# Side-chain replacements in a minibinder for an ATP-binding cassette domain

The target is an ATP-binding cassette domain-containing protein from Actinomycetes.

Target sequence: MSGRTTNPGATLHQLPRQLARARTTEVLELADLADRRHHKVRTLSGGMRRRLEIARALLHQPRVLFLDEPTTGLDPHARARIWHHLTQLRDRTGTTLYVTTHYLEEAEHCDRAAVIDHGRIVAVGTPADLKAQIGEDRIRLHTDNDTAAVAALRDLGLRPARTGDGLTLRVADSARTVPLVVAALADRQLALRALTVTPPSLDEVFFHHTGHGTNTGTGTGTDPLEPK

Starting binder sequence: NENISEEEFEKFQPPEGSIDIIIGKGFKKLFKYLRKKVEEDPKISIKKLSKLIFVYLDYYAEKKGGKISIPPELLEDLTEEELEKIKKLVE

Folding the sequences together gives this model.
Amino acid sequence: MSGRTTNPGATLHQLPRQLARARTTEVLELADLADRRHHKVRTLSGGMRRRLEIARALLHQPRVLFLDEPTTGLDPHARARIWHHLTQLRDRTGTTLYVTTHYLEEAEHCDRAAVIDHGRIVAVGTPADLKAQIGEDRIRLHTDNDTAAVAALRDLGLRPARTGDGLTLRVADSARTVPLVVAALADRQLALRALTVTPPSLDEVFFHHTGHGTNTGTGTGTDPLEPK
Amino acid sequence: NENISEEEFEKFQPPEGSIDIIIGKGFKKLFKYLRKKVEEDPKISIKKLSKLIFVYLDYYAEKKGGKISIPPELLEDLTEEELEKIKKLVE
Repeated sequence: MSGRTTNPGATLHQLPRQLARARTTEVLELADLADRRHHKVRTLSGGMRRRLEIARALLHQPRVLFLDEPTTGLDPHARARIWHHLTQLRDRTGTTLYVTTHYLEEAEHCDRAAVIDHGRIVAVGTPADLKAQIGEDRIRLHTDNDTAAVAALRDLGLRPARTGDGLTLRVADSARTVPLVVAALADRQLALRALTVTPPSLDEVFFHHTGHGTNTGTGTGTDPLEPK
Repeated sequence: NENISEEEFEKFQPPEGSIDIIIGKGFKKLFKYLRKKVEEDPKISIKKLSKLIFVYLDYYAEKKGGKISIPPELLEDLTEEELEKIKKLVE
């Protein structure tokens, strides 16, 4: 099923030329390089060349593709473009992708991740499974009297903390806990002005398993996580 | 150090058409070897590829002073030659 798109001399003769051209066009369009079909590779940015390399691998329609740090050395915009194309590849072709990266935030794009830190597998699962392993959601709430609300929440056996302009709780089962919080506040005639529930972030998953934070969470992307 | 559970190991084995990611460095030699395995056996199962990856990670953890315990039944369809090759890749 292999065709030649840029270099004649090694093409296996199993694939008609018309089919090879159609796949070349399709692959270039997937890589968002259709307007560069006739350009020399040396005129492309690093991100464009990386997309072209990935697109060329698609000409074989492989069952599996191994991508070793495919975004290393690229700026955040180029990294997002690569992941967009990898996701399109998976969706269009059904190809199984094995990817390595040292950027923890890139795990959000995967179906499953194995996180390695200091020579240990510290987490394995889907992004949702990894977040669920922390087992605690954050509830942030504001009331008309947060001091009284703290007392009410402690009577429920919860551990509210004052943070900035409101209260924060960490709870294992927010679906069960939110109604209890609402009812307890109402019983004490405390007005609930806002309530939000957030699941753990992947940075929090990493901290939970390793005991140290990452440089990639809220930063500018200048200090990516690099497990050694 | 915690060992990976059998349930976690089974979740590491991807279905066809997934994107699976390994967060870490130093896997270039492993991926080169796995590409060659696929070329030599185009029908190799994804499950076997995942087992080879996991064995590599186990040897990698052992080299770094960590500990991963692989249930022996997960090794049953790997040859001694494959296990020795993976061990050399960690070096």

All structures here are computed models, so every effect on binding is a prediction, not a measurement.

## p.Ile68Tyr

Would the p.Ile68Tyr variant be a stronger or a weaker candidate for binding the target?

Result: Neither; it is predicted to be equivalent. In a binder loop, Ile68 rests against target Ile121, whereas tyrosine finds no lasting partner. Elsewhere, binder Glu2 gains a salt bridge to target Arg120, which may offset the loss. The starting design remains the parent sequence, the best so far and the basis for the next variant.

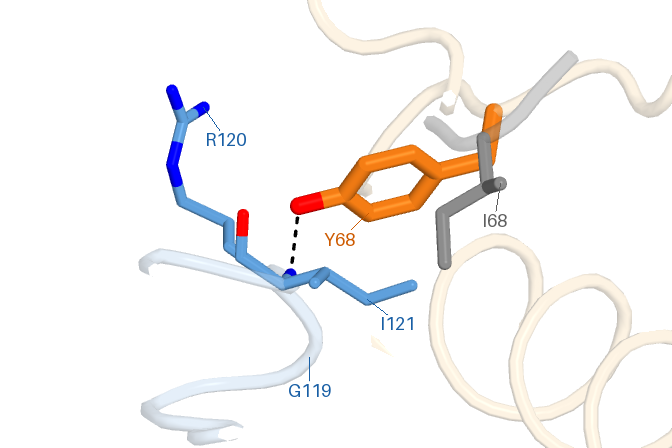
Binder p.Ile68Tyr beside target Gly119, Arg120 and Ile121, with the old side chain gray, the new one orange and target residues blue. In every panel, a dashed line is a polar contact in that particular model; the text counts only contacts that most of the models share.

## p.Glu8Gln and p.Lys64Glu

How is binding affected by p.Glu8Gln together with p.Lys64Glu?

Result: Positively, the models predict. Binder residue 8, in the first helix, only grazes target Val124 before and after losing its charge. Residue 64, in the third helix, reverses its charge but still lies against target Gly119. These contacts do not explain the gain, and neither replacement can be credited alone. Both enter the parent sequence.

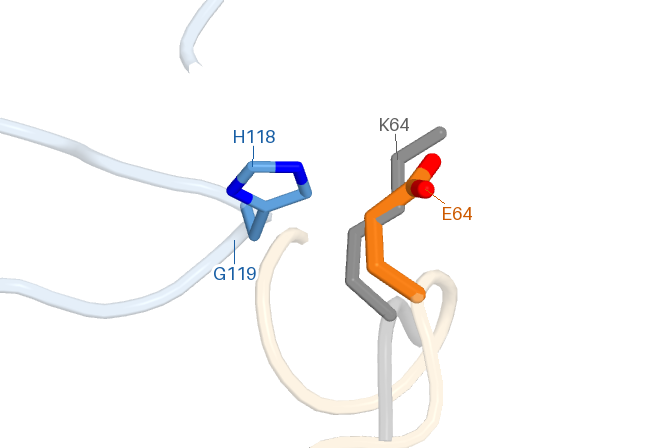
Binder p.Lys64Glu beside target His118 and Gly119.

## p.Gly66Leu

Does the p.Gly66Leu variant weaken or strengthen the binder's association with the target?

Result: It is predicted to strengthen it greatly. Gly66, in a binder loop, hardly reaches target Arg120, while leucine packs against it. Arginine has a hydrocarbon stretch beneath its charged tip, so added nonpolar contact is a plausible reason.

Binder Tyr60 also gains contact with target His118, Glu64 shifts from target Gly119 to His118, and the backbone of binder Gly17 gains a hydrogen bond to target Arg90. The benefit may therefore extend beyond the leucine itself. Leu66 is carried forward.

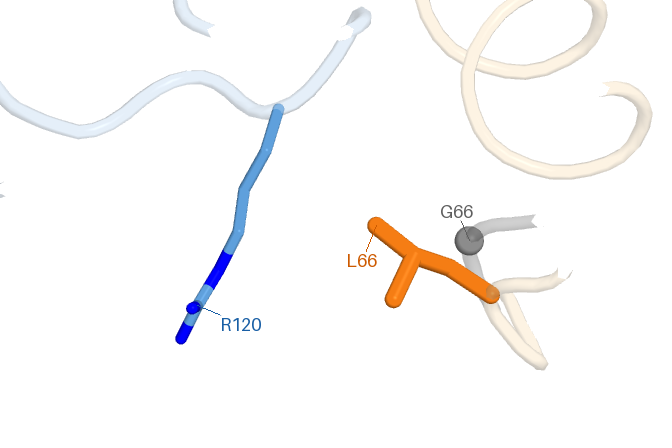
Binder p.Gly66Leu beside target Arg120.

## p.Asp20Ala

Would p.Asp20Ala make a stronger or a weaker candidate for binding?

Result: Stronger, by prediction. Residue 20 lies in the binder's strand, which pairs with a target strand. Both aspartate and alanine form backbone hydrogen bonds with target Leu97 and Val99 and pack against Tyr98. Burying a carboxylate is costly, so a small, uncharged side chain probably suits this spot better. The bond from binder Gly17 to target Arg90 disappears, yet the variant becomes the parent sequence.

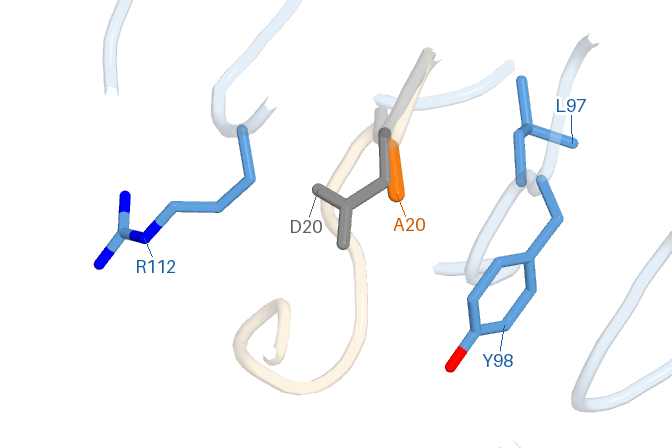
Binder p.Asp20Ala with target Leu97, Tyr98 and Arg112.

## p.Ser50Glu and p.Glu91Gln

How do p.Ser50Glu and p.Glu91Gln affect binding?

Result: They hardly do, in the models. Ser50, in the binder's third helix, hydrogen-bonds to target Tyr98, which glutamate merely brushes. The binder's last residue, 91, has no stable target contact in either form. Binder Phe12 gains contact with target Arg112, while binder Val38 loses target Phe66. The serine's hydrogen bond seems dispensable in this combination. The parent sequence stands.

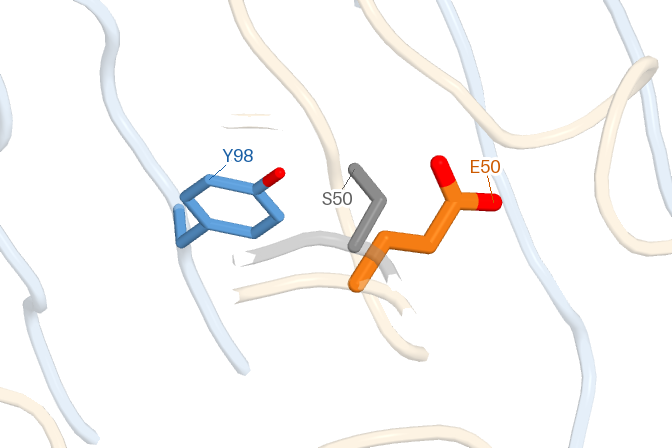
Binder p.Ser50Glu beside target Tyr98.

## p.Glu6Lys

Does p.Glu6Lys weaken or strengthen the association?

Result: It is expected to do neither. Neither glutamate nor lysine at this position in the binder's first helix keeps contact with the target, which probably explains why reversing the charge matters so little. Glu6 stays.

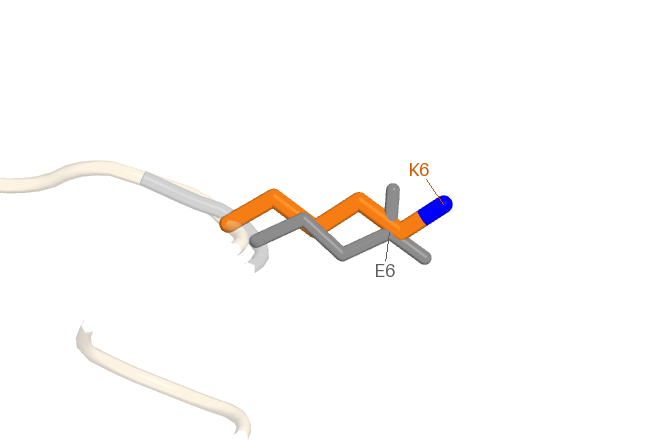
Binder p.Glu6Lys, with no target residue close enough to be drawn.

## p.Lys43Asn and p.Ile46Leu

Would the variant with p.Lys43Asn and p.Ile46Leu bind more strongly or more weakly?

Result: Neither; its predicted binding is about the same. Binder loop residue 43 only skims target Arg63 as lysine or asparagine. In the third helix, Ile46 packs against target Thr96 and Tyr98, while leucine retains only Thr96. Changing the branching while preserving the nonpolar character appears tolerable. Neither replacement is kept.

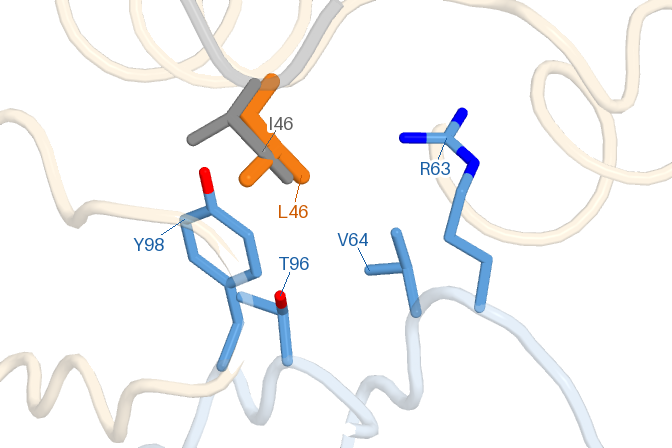
Binder p.Ile46Leu with target Arg63, Val64, Thr96 and Tyr98.

## p.Ile23Tyr and p.Ser50Trp

What do p.Ile23Tyr and p.Ser50Trp do to binding?

Result: They are predicted to harm it badly. Ile23, in the binder's strand, packs against target Leu104 and Val115 and forms backbone hydrogen bonds with Ala114 and Ile116. Tyrosine keeps all of these and also reaches target His102 and Tyr103. Trp50 trades serine's hydrogen bond to target Tyr98 for packing, and binder Phe12 loses contact with that tyrosine.

The bulky rings may crowd a closely fitted interface, though either or both could be responsible. The parent sequence is unchanged.

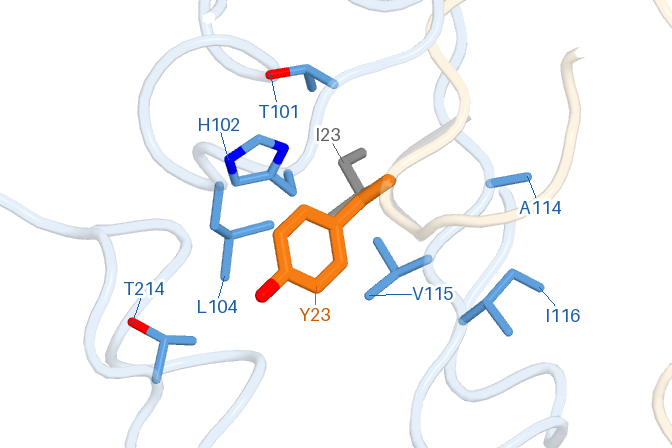
Binder p.Ile23Tyr among target Thr101, His102, Leu104, Ala114, Val115, Ile116 and Thr214.

## p.Glu64Tyr

Does p.Glu64Tyr loosen or tighten the association?

Result: Neither, according to the prediction. Binder Glu64 lies against target His118, and tyrosine covers Gly119 as well. Binder Tyr60 loses its own contact with Gly119, so the ring may simply take over from a neighbour. A new hydrogen bond from the backbone of binder Ile46 to target Tyr98 brings no net gain either. Glu64 is retained.

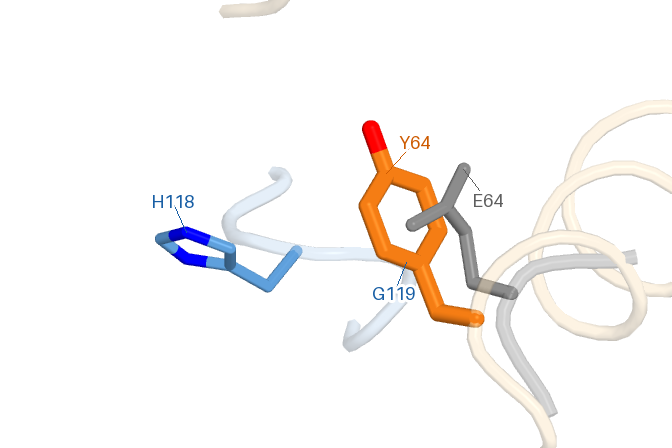
Binder p.Glu64Tyr near target His118 and Gly119, with the old binder laid onto the new pose.

## p.Gln13Leu

Would p.Gln13Leu give a stronger or a weaker candidate?

Result: Neither; the computed binding looks equivalent. This binder loop position has only glancing contact with target Arg112 as glutamine or leucine, so the extra hydrophobicity seems to have little to cover. The bond between binder Ile46 and target Tyr98 appears here too. The parent sequence keeps Gln13.

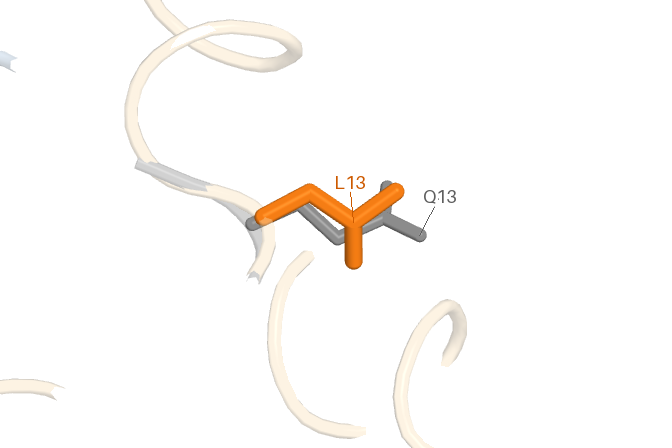
Binder p.Gln13Leu, with no target residue near enough to be shown.

## p.Glu64Thr

How does binding respond to p.Glu64Thr?

Result: It barely changes in the prediction. Where binder Glu64 packs against target His118, the shorter threonine only brushes His118 and Gly119. Glutamate, tyrosine and threonine fare alike, suggesting that neither negative charge nor close packing is essential here. The replacement is not adopted.

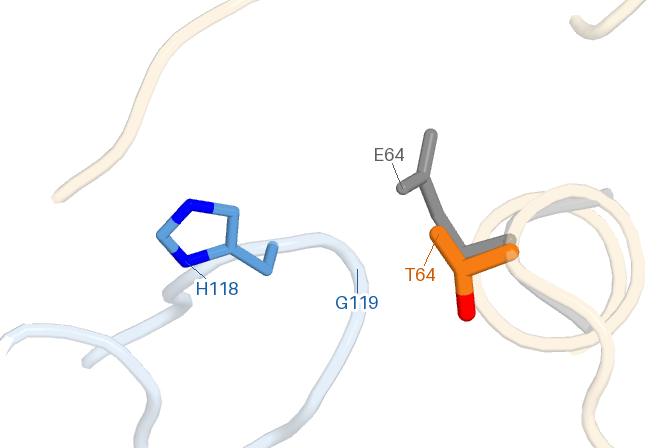
Binder p.Glu64Thr near target His118 and Gly119, with the old binder superimposed on the new pose.

## p.Lys43Met

Does p.Lys43Met weaken or strengthen the association?

Result: The models indicate neither. Methionine, like lysine, scarcely meets target Arg63 from this binder loop. Removing a positive charge near arginine could relieve repulsion, but the contact is probably too marginal to matter. Lys43 stays.

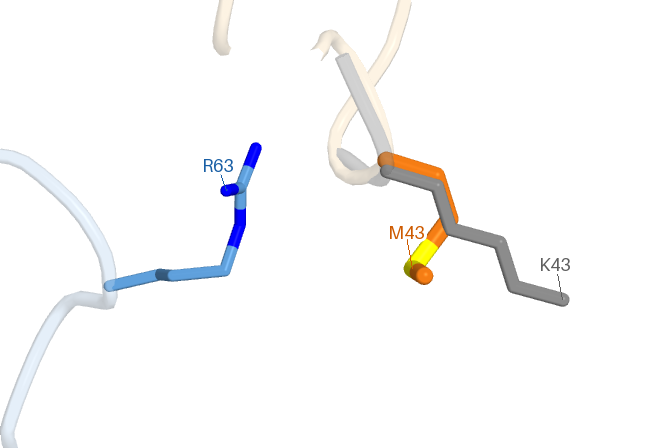
Binder p.Lys43Met beside target Arg63.

## p.Ala20Trp

Would the p.Ala20Trp variant be a stronger or a weaker candidate?

Result: Weaker, by prediction. Tryptophan preserves the binder strand's backbone bonds to target Leu97 and Val99, and extends its packing from Tyr98 to Arg112, Ala114 and Val124. However, binder Phe12 loses target Tyr98 and Ala113 while gaining Ile121, and binder Phe31 loses target Val99. The large ring seems to displace well-placed neighbours. Alanine, predicted to outperform both aspartate and tryptophan, remains.

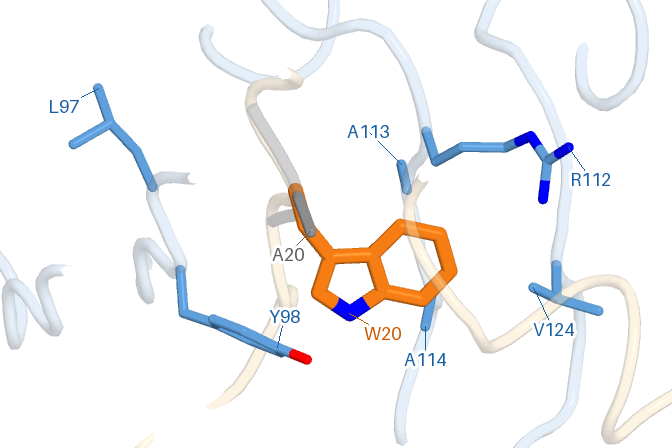
Binder p.Ala20Trp among target Leu97, Tyr98, Arg112, Ala113, Ala114 and Val124.

## p.Leu34Arg and p.Ala61Ser

How is binding affected by p.Leu34Arg with p.Ala61Ser?

Result: Very negatively, the models predict. In the parent sequence, Leu34 of the second helix packs against target Phe66, and Ala61 of the third against target Gly119. The variant cannot be placed reliably on the target, so its contacts are unknown. A charge forced into nonpolar packing is a plausible cause, but the serine's hydroxyl could also contribute. Both replacements are dropped.

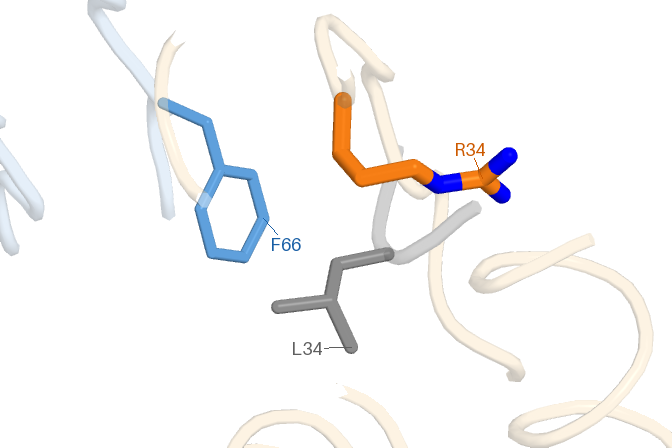
Binder p.Leu34Arg beside target Phe66, with the variant laid onto the earlier design's pose.

## p.Glu2Gly

Does p.Glu2Gly weaken or strengthen the association?

Result: It is predicted to do neither. This loop residue near the binder's amino terminus has no persistent target contact as glutamate or glycine, so removing the side chain appears to cost little. The parent sequence stands.

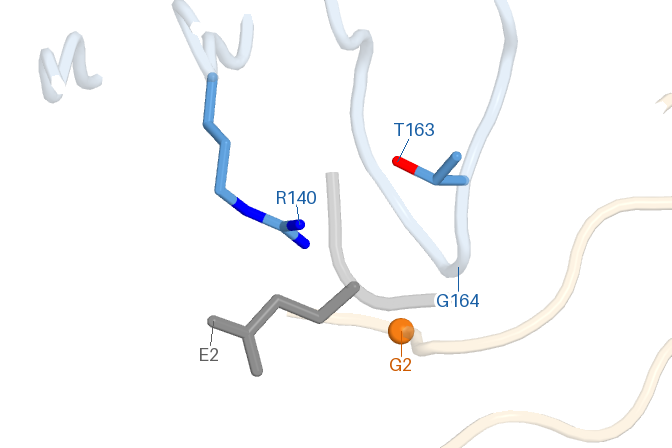
Binder p.Glu2Gly with target Arg140, Thr163 and Gly164, the old binder being laid onto the new pose.

## The resulting design

The best design carries p.Glu8Gln, p.Asp20Ala, p.Lys64Glu and p.Gly66Leu. It is predicted to bind far better than the starting binder, with a confidently modelled interface.

Final binder sequence: NENISEEQFEKFQPPEGSIAIIIGKGFKKLFKYLRKKVEEDPKISIKKLSKLIFVYLDYYAEKEGLKISIPPELLEDLTEEELEKIKKLVE

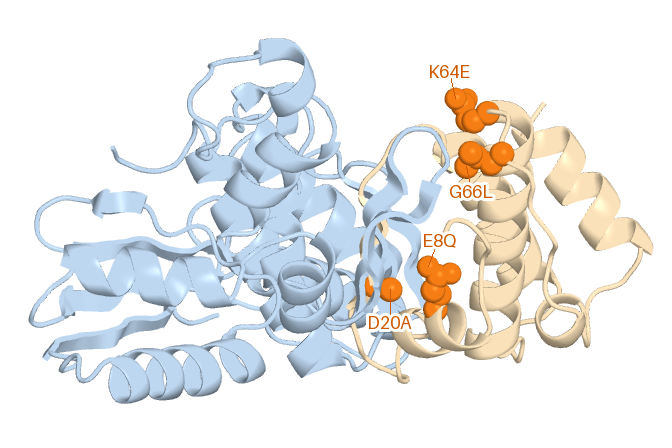
The final complex, with the target pale blue, the binder pale orange and the side chains that differ from the start as orange spheres.

## What this target wants from a binder

The predictions favor a binder whose residues 18 to 24 pair, backbone to backbone, with target Leu97 to Thr101 on one side and Asp111 to Ile116 on the other. The modelled packing uses isoleucines at binder positions 19, 21 and 23, while position 20 does best small and uncharged.

Nonpolar binder side chains carry much of the remaining interface. Phe31, Leu34, Val38 and Leu49 cover target Phe66; Phe12, Ile46 and Ile53 meet target Tyr98; and Phe27 and Leu57 meet target Ile116. Leucine is strongly favored over glycine at binder position 66, although its packing on target Arg120 is not evident in the final model. Binder positions 2, 6, 13, 43 and 64 appear tolerant.

The predictions argue against aspartate or tryptophan at binder position 20, large aromatics at 23 and 50 together, and Arg34 combined with Ser61. They favor side chains that fit without displacing their neighbours over those that simply touch more of the target.